The site on SaV-like, a protein from an uncultured Caudovirales phage, poses a problem of mixed chemistry. Its helices display aromatic and aliphatic side chains that favor burial, bordered by polar and charged groups that need water or a partner. A helical minibinder of 86 residues has to accommodate both.

Target sequence: MSFFVKKAEPKEIKIPQRIRNLDRASLLQWFDNSIMSLGASFDKWRYHDGPIGEVDDAIIALNNIWEELQGRVDAHN

Starting binder: QSFSEELLKSPEARQAFTELLEALEAVGSGGLSEETARRIFDVFSEMEEEAKSSGSSPRTLRIIRRMKRMARYLLRVARKKKKKKQ

Co-folded model of the target and the binder:
């Protein structure tokens, strides 16, 4: 059973190089900023006829950061 | 200190955040039960109370409140689906 071949291939999850290159403190700050952006696009969608596509894009961006953060936490331990 | 640091310290909070994002990604889906949506909301409510009592920054409080608002929406959706079953 080969771990790296079936499930851990980097191309299954495409984390942008900009995210991978950030130090932990900057990444945590960007994460917090991305949550604020998601909240704004969510409110725009709910109350101001904003496009659902903006919410979807914000979720994708936030997921990239969230996956990198969790990967770093797991690797550190 | 920061919202993200508090989130990463708690397995319960990490799980709630992950579930919130998955549920938001599937907007309009019936995949999130009222029980799960309520649990997510309660996790972020506890985070808000802790942040207030420990004197966290206004920015940290705003982030938590945005999370709570999104969780409340998911809870409303779950409740509406229950009522439609009548």
């Amino acid at each position: 059973m080969s771990f790296f071949v079936k499930k851990a291939e980097p191309k299954e999850i495409k984390i942008p190089q900009r995210i991978r290159n950030l130090d932990r403190a900057s990444l945590l700050q960007w994460f917090d900023n991305s949550i604020m952006s998601l909240g704004a696009s969510f409110d725009k969608w709910r109350y101001h006829d904003g496009p659902i596509g903006e919410v979807d894009d914000a979720i994708i961006a936030l997921n990239n950061i969230w996956e990198e953060l969790q990967g770093r936490v797991d690797a550190h331990n | 200190q920061s919202f993200s640091e508090e989130l990463l310290k708690s397995p319960e909070a990490r799980q709630a955040f992950t579930e919130l994002l998955e549920a938001l990604e599937a907007v309009g889906s019936g995949g999130l039960s009222e029980e799960t949506a309520r649990r997510i909301f309660d996790v972020f409510s506890e985070m808000e109370e802790e942040a207030k009592s420990s004197g966290s920054s206004p920015r940290t409080l705003r982030i938590i409140r945005r999370m709570k608002r999104m969780a409340r929406y998911l809870l409303r959706v779950a409740r509406k689906k229950k009522k439609k079953k009548q």

All structures and outcomes here come from computational prediction, not from an assay. Each variant is compared with the baseline, the best design so far, and every replacement is in the binder.

Problem: Would you expect Leu8 to Ala with Met70 to Gln to loosen the binder's hold?

Solution: Yes, the predicted hold is far looser. In the baseline, Leu8 on helix 1 packs against target Trp66 and Val73, and Met70 on helix 4 against target Leu38 and Phe42. The variant has no reliable pose. Shrinking one hydrophobic side chain and making another polar probably costs burial, though their shares are unknown.

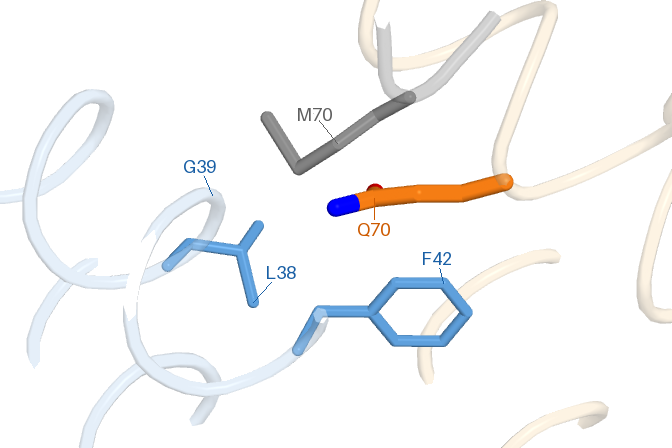
Met70 to Gln beside target Leu38, Gly39 and Phe42, with the old side chain gray, the new one orange and target residues blue. Here and below, any dashes link polar atoms that lie close in one sampled model; the text goes by what most predictions agree on, which may be fewer bonds.

Problem: Would Leu7 to Tyr with Arg59 to Ile be a gain or a loss?

Solution: A large predicted loss, with no convincing placement. Leu7 on helix 1 normally touches target Phe31 and Trp66, where tyrosine may fit poorly. On helix 4, isoleucine cannot reproduce Arg59's hydrogen bond to target Asn33.

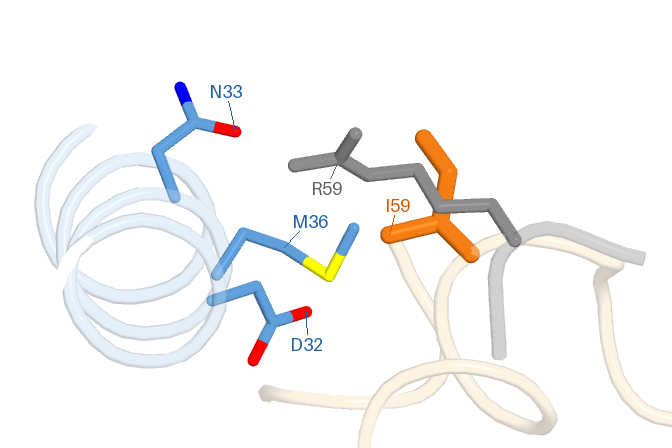
Arg59 to Ile, laid onto the baseline pose, near target Asp32, Asn33 and Met36.

Problem: Evaluate Arg59 to Phe with Tyr73 to Trp: better binder, worse binder, or equivalent?

Solution: About equivalent in the prediction. Phe59 trades the hydrogen bond for packing on target Asp32 and Met36. Trp73, on helix 4, keeps tyrosine's contacts with target Phe42, Trp45 and Arg46, suggesting that either ring suits this patch.

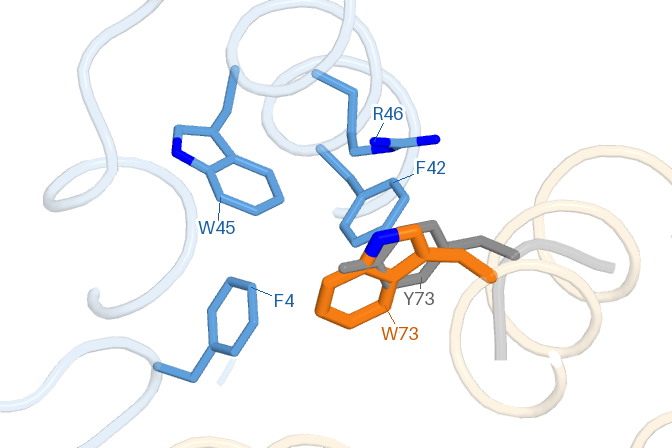
Tyr73 to Trp beside target Phe42, Trp45 and Arg46.

Problem: Say we engineer in Leu21 to Tyr and Ile63 to Tyr. Gain, loss, or no real change?

Solution: A large computed loss, leaving the pose uncertain. Leu21 on helix 2 ordinarily meets target Leu62, while Ile63 on helix 4 rests on target Asp32, Ile35 and Met36. Either bulky ring could crowd the interface.

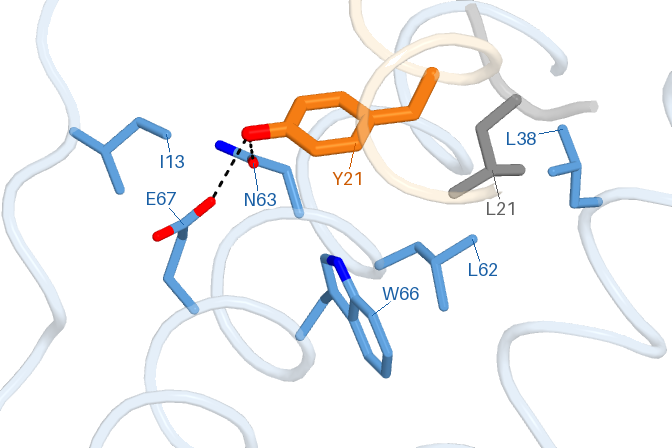
Leu21 to Tyr near target Leu38, Leu62, Asn63 and Trp66.

Problem: Should Leu21 to Gln with Leu24 to Val loosen the hold?

Solution: No, the modelled hold is roughly unchanged, although the binder shifts. Gln21 leaves target Leu62 for Ile59 and Ile60, and hydrogen bonds to target Asn63. Val24, also on helix 2, moves from target Phe42 to Ile52, Val55, Asp56 and Ile59. The new contacts apparently offset the old.

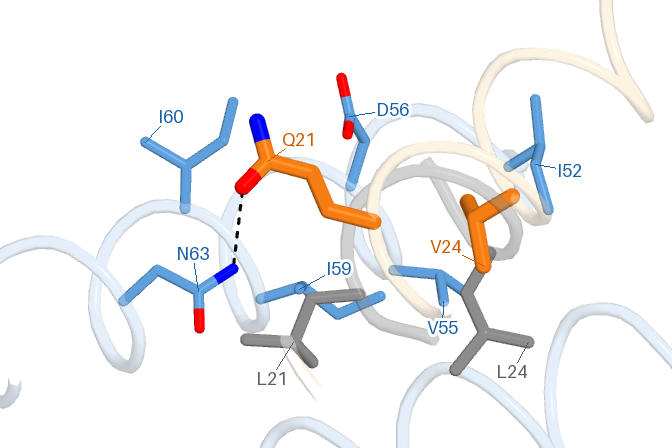
Leu21 to Gln and Leu24 to Val near target Ile52, Asp56, Ile59 and Asn63, with the old binder laid onto the new pose.

Problem: Is Ser4 to Arg with Leu21 to Phe a gain or a loss?

Solution: A large predicted loss, and no pose is trustworthy. Little Ser4 on helix 1 lies against target Phe31, where arginine may lack room. A second failure with a ring at binder position 21 suggests crowding there too, though neither ring is tested alone.

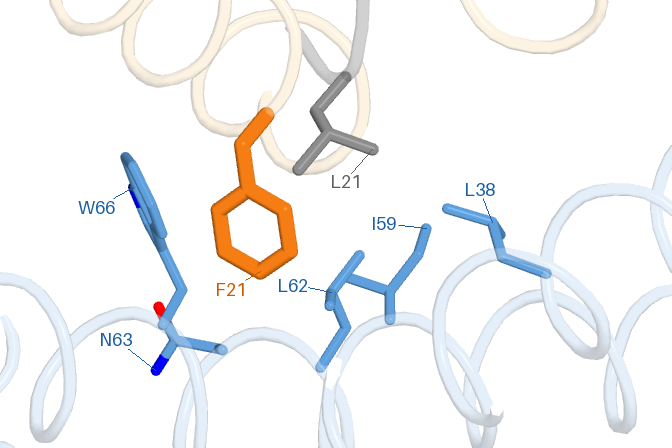
Leu21 to Phe near target Leu38, Ile59, Leu62 and Trp66.

Problem: Evaluate Thr18 to Val with Ile63 to Met: better, worse, or equivalent?

Solution: Far worse, by prediction. Thr18 on helix 2 hydrogen bonds to target Trp66, whereas valine has no hydroxyl and only grazes it. Met63 keeps isoleucine's partners. The missing bond is a plausible cause, but binder Leu8 and Phe17 also lose some packing.

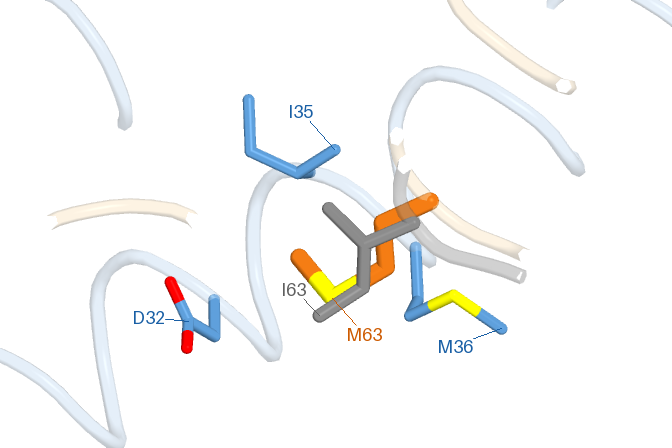
Ile63 to Met beside target Asp32, Ile35 and Met36.

Problem: Say we introduce Glu25 to Asp and Ile63 to Gln. Gain, loss, or no real change?

Solution: No real predicted change. On helix 2, Asp25 gives up glutamate's packing on target Ile59 and sits near the like charge of target Asp56. Gln63 still touches target Ile35 and Met36 and adds a hydrogen bond to the backbone of target Asp32, which may compensate.

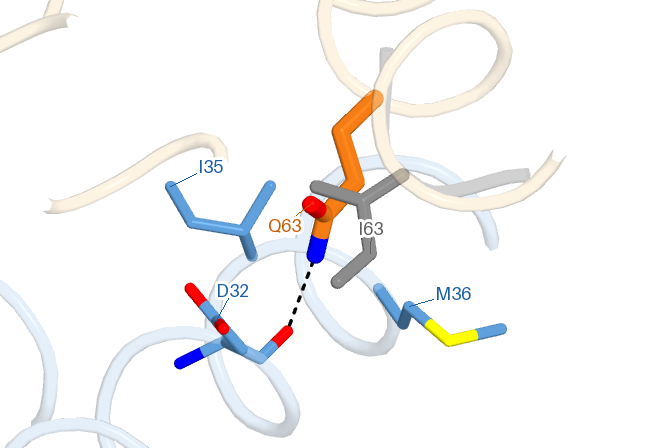
Ile63 to Gln beside target Asp32, Ile35 and Met36.

Problem: Would you expect Arg14 to Asp with Arg69 to Asn to loosen the hold?

Solution: Yes, greatly, in a prediction that finds no dependable pose. Arg14 on helix 2 packs on target Trp66, hydrogen bonds to target Gln70 and pairs with target Asp74. Arg69 on helix 4 pairs with target Asp43. Neither replacement can form those salt bridges, and Asp14 could repel its acidic neighbor.

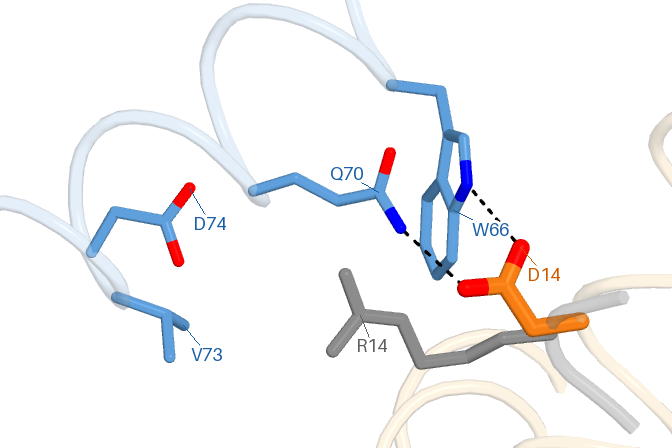
Arg14 to Asp near target Trp66, Gln70, Val73 and Asp74.

Problem: Would Arg14 to Pro with Arg66 to Gln be a gain or a loss?

Solution: A predicted loss. Pro14 retains only the contact with target Trp66, and proline may strain the helix. On helix 4, Gln66 touches target Gly39 but drops arginine's packing and backbone hydrogen bond with target Met36. Either could be responsible.

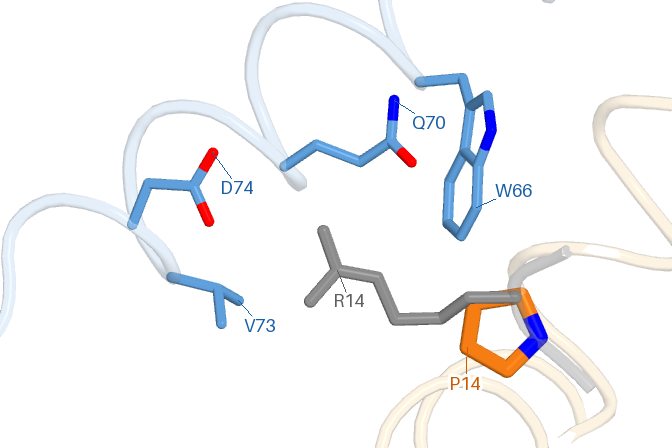
Arg14 to Pro near target Trp66, Gln70, Val73 and Asp74.

Problem: Evaluate Phe17 to Met with Glu25 to Arg: better, worse, or equivalent?

Solution: A better predicted binder, and the new baseline. Met17 on helix 2 keeps target Phe31, Leu62 and Trp66 but releases Ile35. Arg25 packs on target Ile59, as glutamate did. Elsewhere, binder Ser4 gains a hydrogen bond to target Leu28's backbone, and binder Leu21 reaches target Trp66, while binder Leu24 leaves target Phe42. Flexible methionine may let the helices settle, and arginine may suit the nearby acidic surface, but neither earns sole credit.

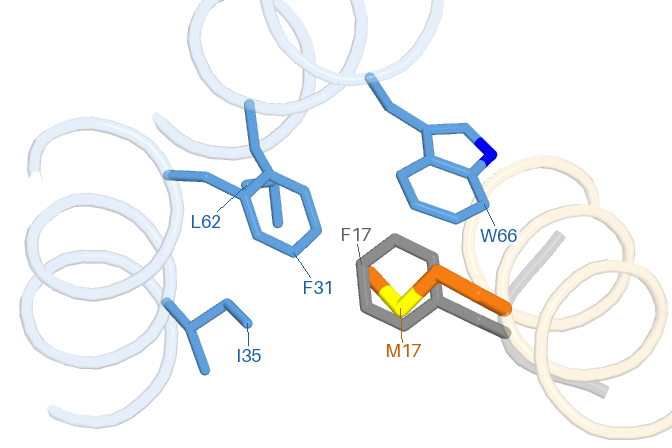
Phe17 to Met among target Phe31, Ile35, Leu62 and Trp66.

Problem: Say we make Ser4 to Asn and Leu7 to Tyr. Gain, loss, or no real change?

Solution: A computed loss. Ser4 now packs on target Leu28 and Phe31 and hydrogen bonds to target Leu28 and Asp32, whereas asparagine makes no lasting contact. Tyr7 keeps leucine's partners, but binder Met17 loses target Leu62. Extra bulk may unseat helix 1.

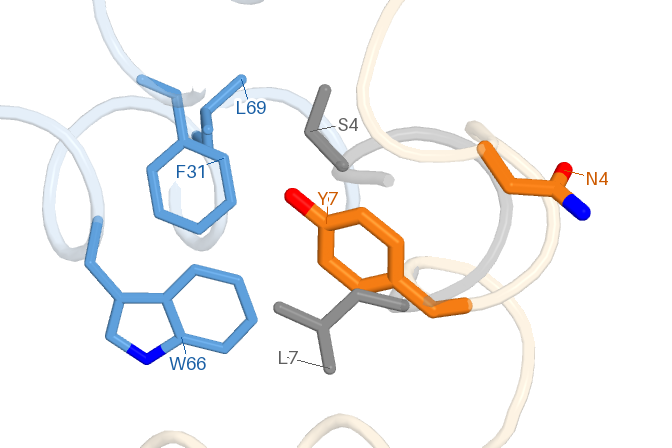
Ser4 to Asn and Leu7 to Tyr near target Phe31, Trp66 and Leu69, with the old binder laid onto the new pose.

Problem: Should Ser4 to Ala with Arg14 to Ser loosen the hold?

Solution: No, the expected hold is about the same. Ala4 loses serine's side-chain hydrogen bonds but preserves its packing and its backbone bond to target Asp32. Ser14 touches only target Trp66, so arginine's salt bridge appears dispensable here.

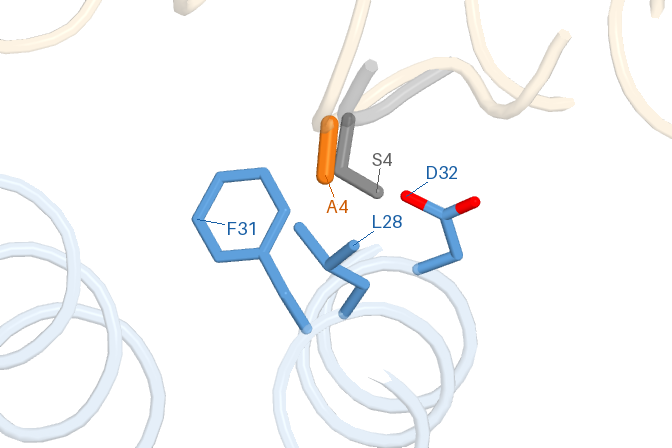
Ser4 to Ala beside target Leu28, Phe31 and Asp32.

Problem: Is Glu5 to Ser with Tyr73 to Trp a gain or a loss?

Solution: Neither one, in the model. On helix 1, Ser5 scarcely reaches target Leu28, which glutamate packs against, so that contact seems minor. Trp73 again covers the same target residues as tyrosine.

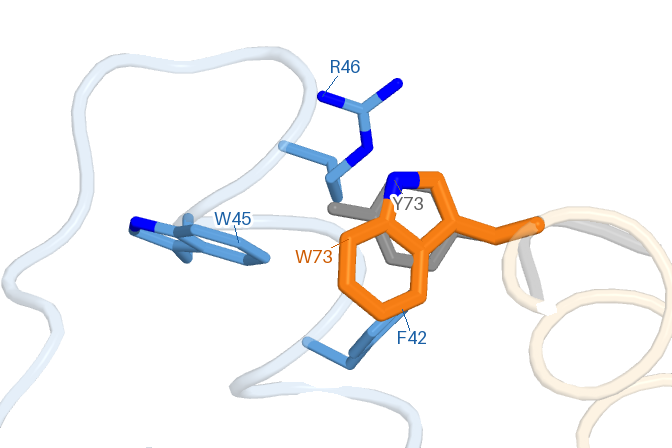
Tyr73 to Trp against target Phe42, Trp45 and Arg46.

Problem: Evaluate Leu24 to Phe with Met67 to Leu: better, worse, or equivalent?

Solution: Better by prediction, so both replacements join the baseline. Leu24 touches only target Ile59, while phenylalanine spans target Ile59 and Phe42. Leu67 on helix 4 keeps methionine's contact with target Ile35. The ring plausibly fills a hydrophobic gap, although leucine may contribute.

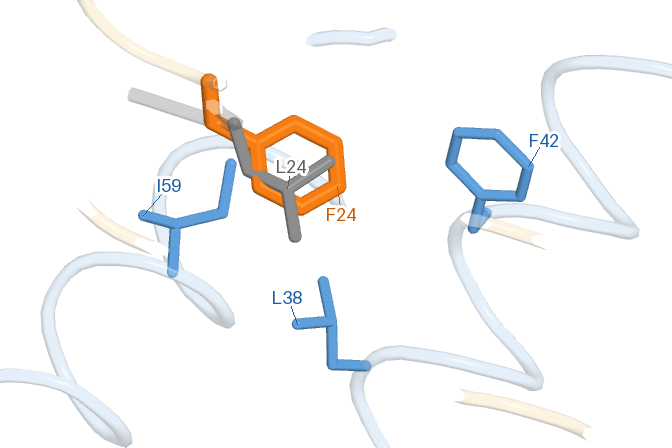
Leu24 to Phe among target Leu38, Phe42 and Ile59.

Problem: Say we combine Ser4 to Ala and Arg59 to Phe. Gain, loss, or no real change?

Solution: A large predicted loss. The binder shifts, leaving Ala4 touching only target Leu28. Phe59 lacks the hydrogen bond to target Asn33 and finds no stable substitute. Both replacements appear in earlier neutral variants, so their cost seems to depend on context.

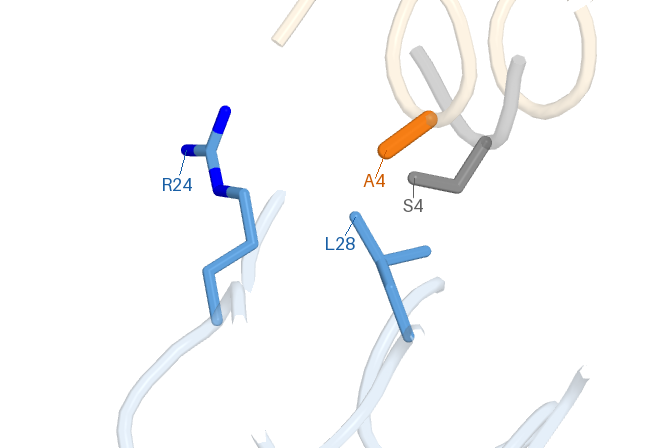
Ser4 to Ala near target Arg24 and Leu28, with the old binder laid onto the new pose.

The best design carries Phe17 to Met, Leu24 to Phe, Glu25 to Arg and Met67 to Leu. It is predicted to bind far better than the start, with a confidently modelled interface.

Final binder: QSFSEELLKSPEARQAMTELLEAFRAVGSGGLSEETARRIFDVFSEMEEEAKSSGSSPRTLRIIRRLKRMARYLLRVARKKKKKKQ

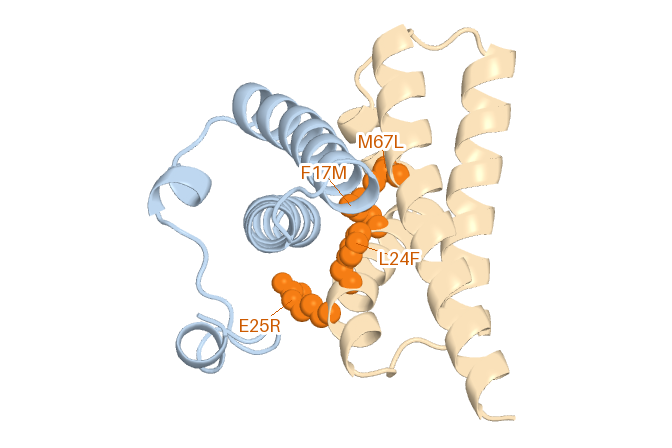
The final complex, with the target pale blue, the binder pale orange and the changed side chains as orange spheres.

For this target, the predictions favor hydrophobic packing matched to the available space. Binder Leu7, Leu8, Met17 and Leu21 surround target Trp66, while binder Phe24, Met70 and an aromatic at position 73 cover target Phe42. Binder Ile63 and Leu67 meet target Ile35, though glutamine is tolerated at binder positions 21 and 63.

Around this core, the predictions favor keeping the binder's small Ser4, hydrogen-bonding Thr18, and Arg59, Arg66 and Arg69, which pair with polar target groups. Binder position 14 accepts arginine or serine. The choices to avoid, all judged from paired replacements, are larger side chains at binder position 4, aromatics at 7, 21 and 63, and aspartate or proline at 14.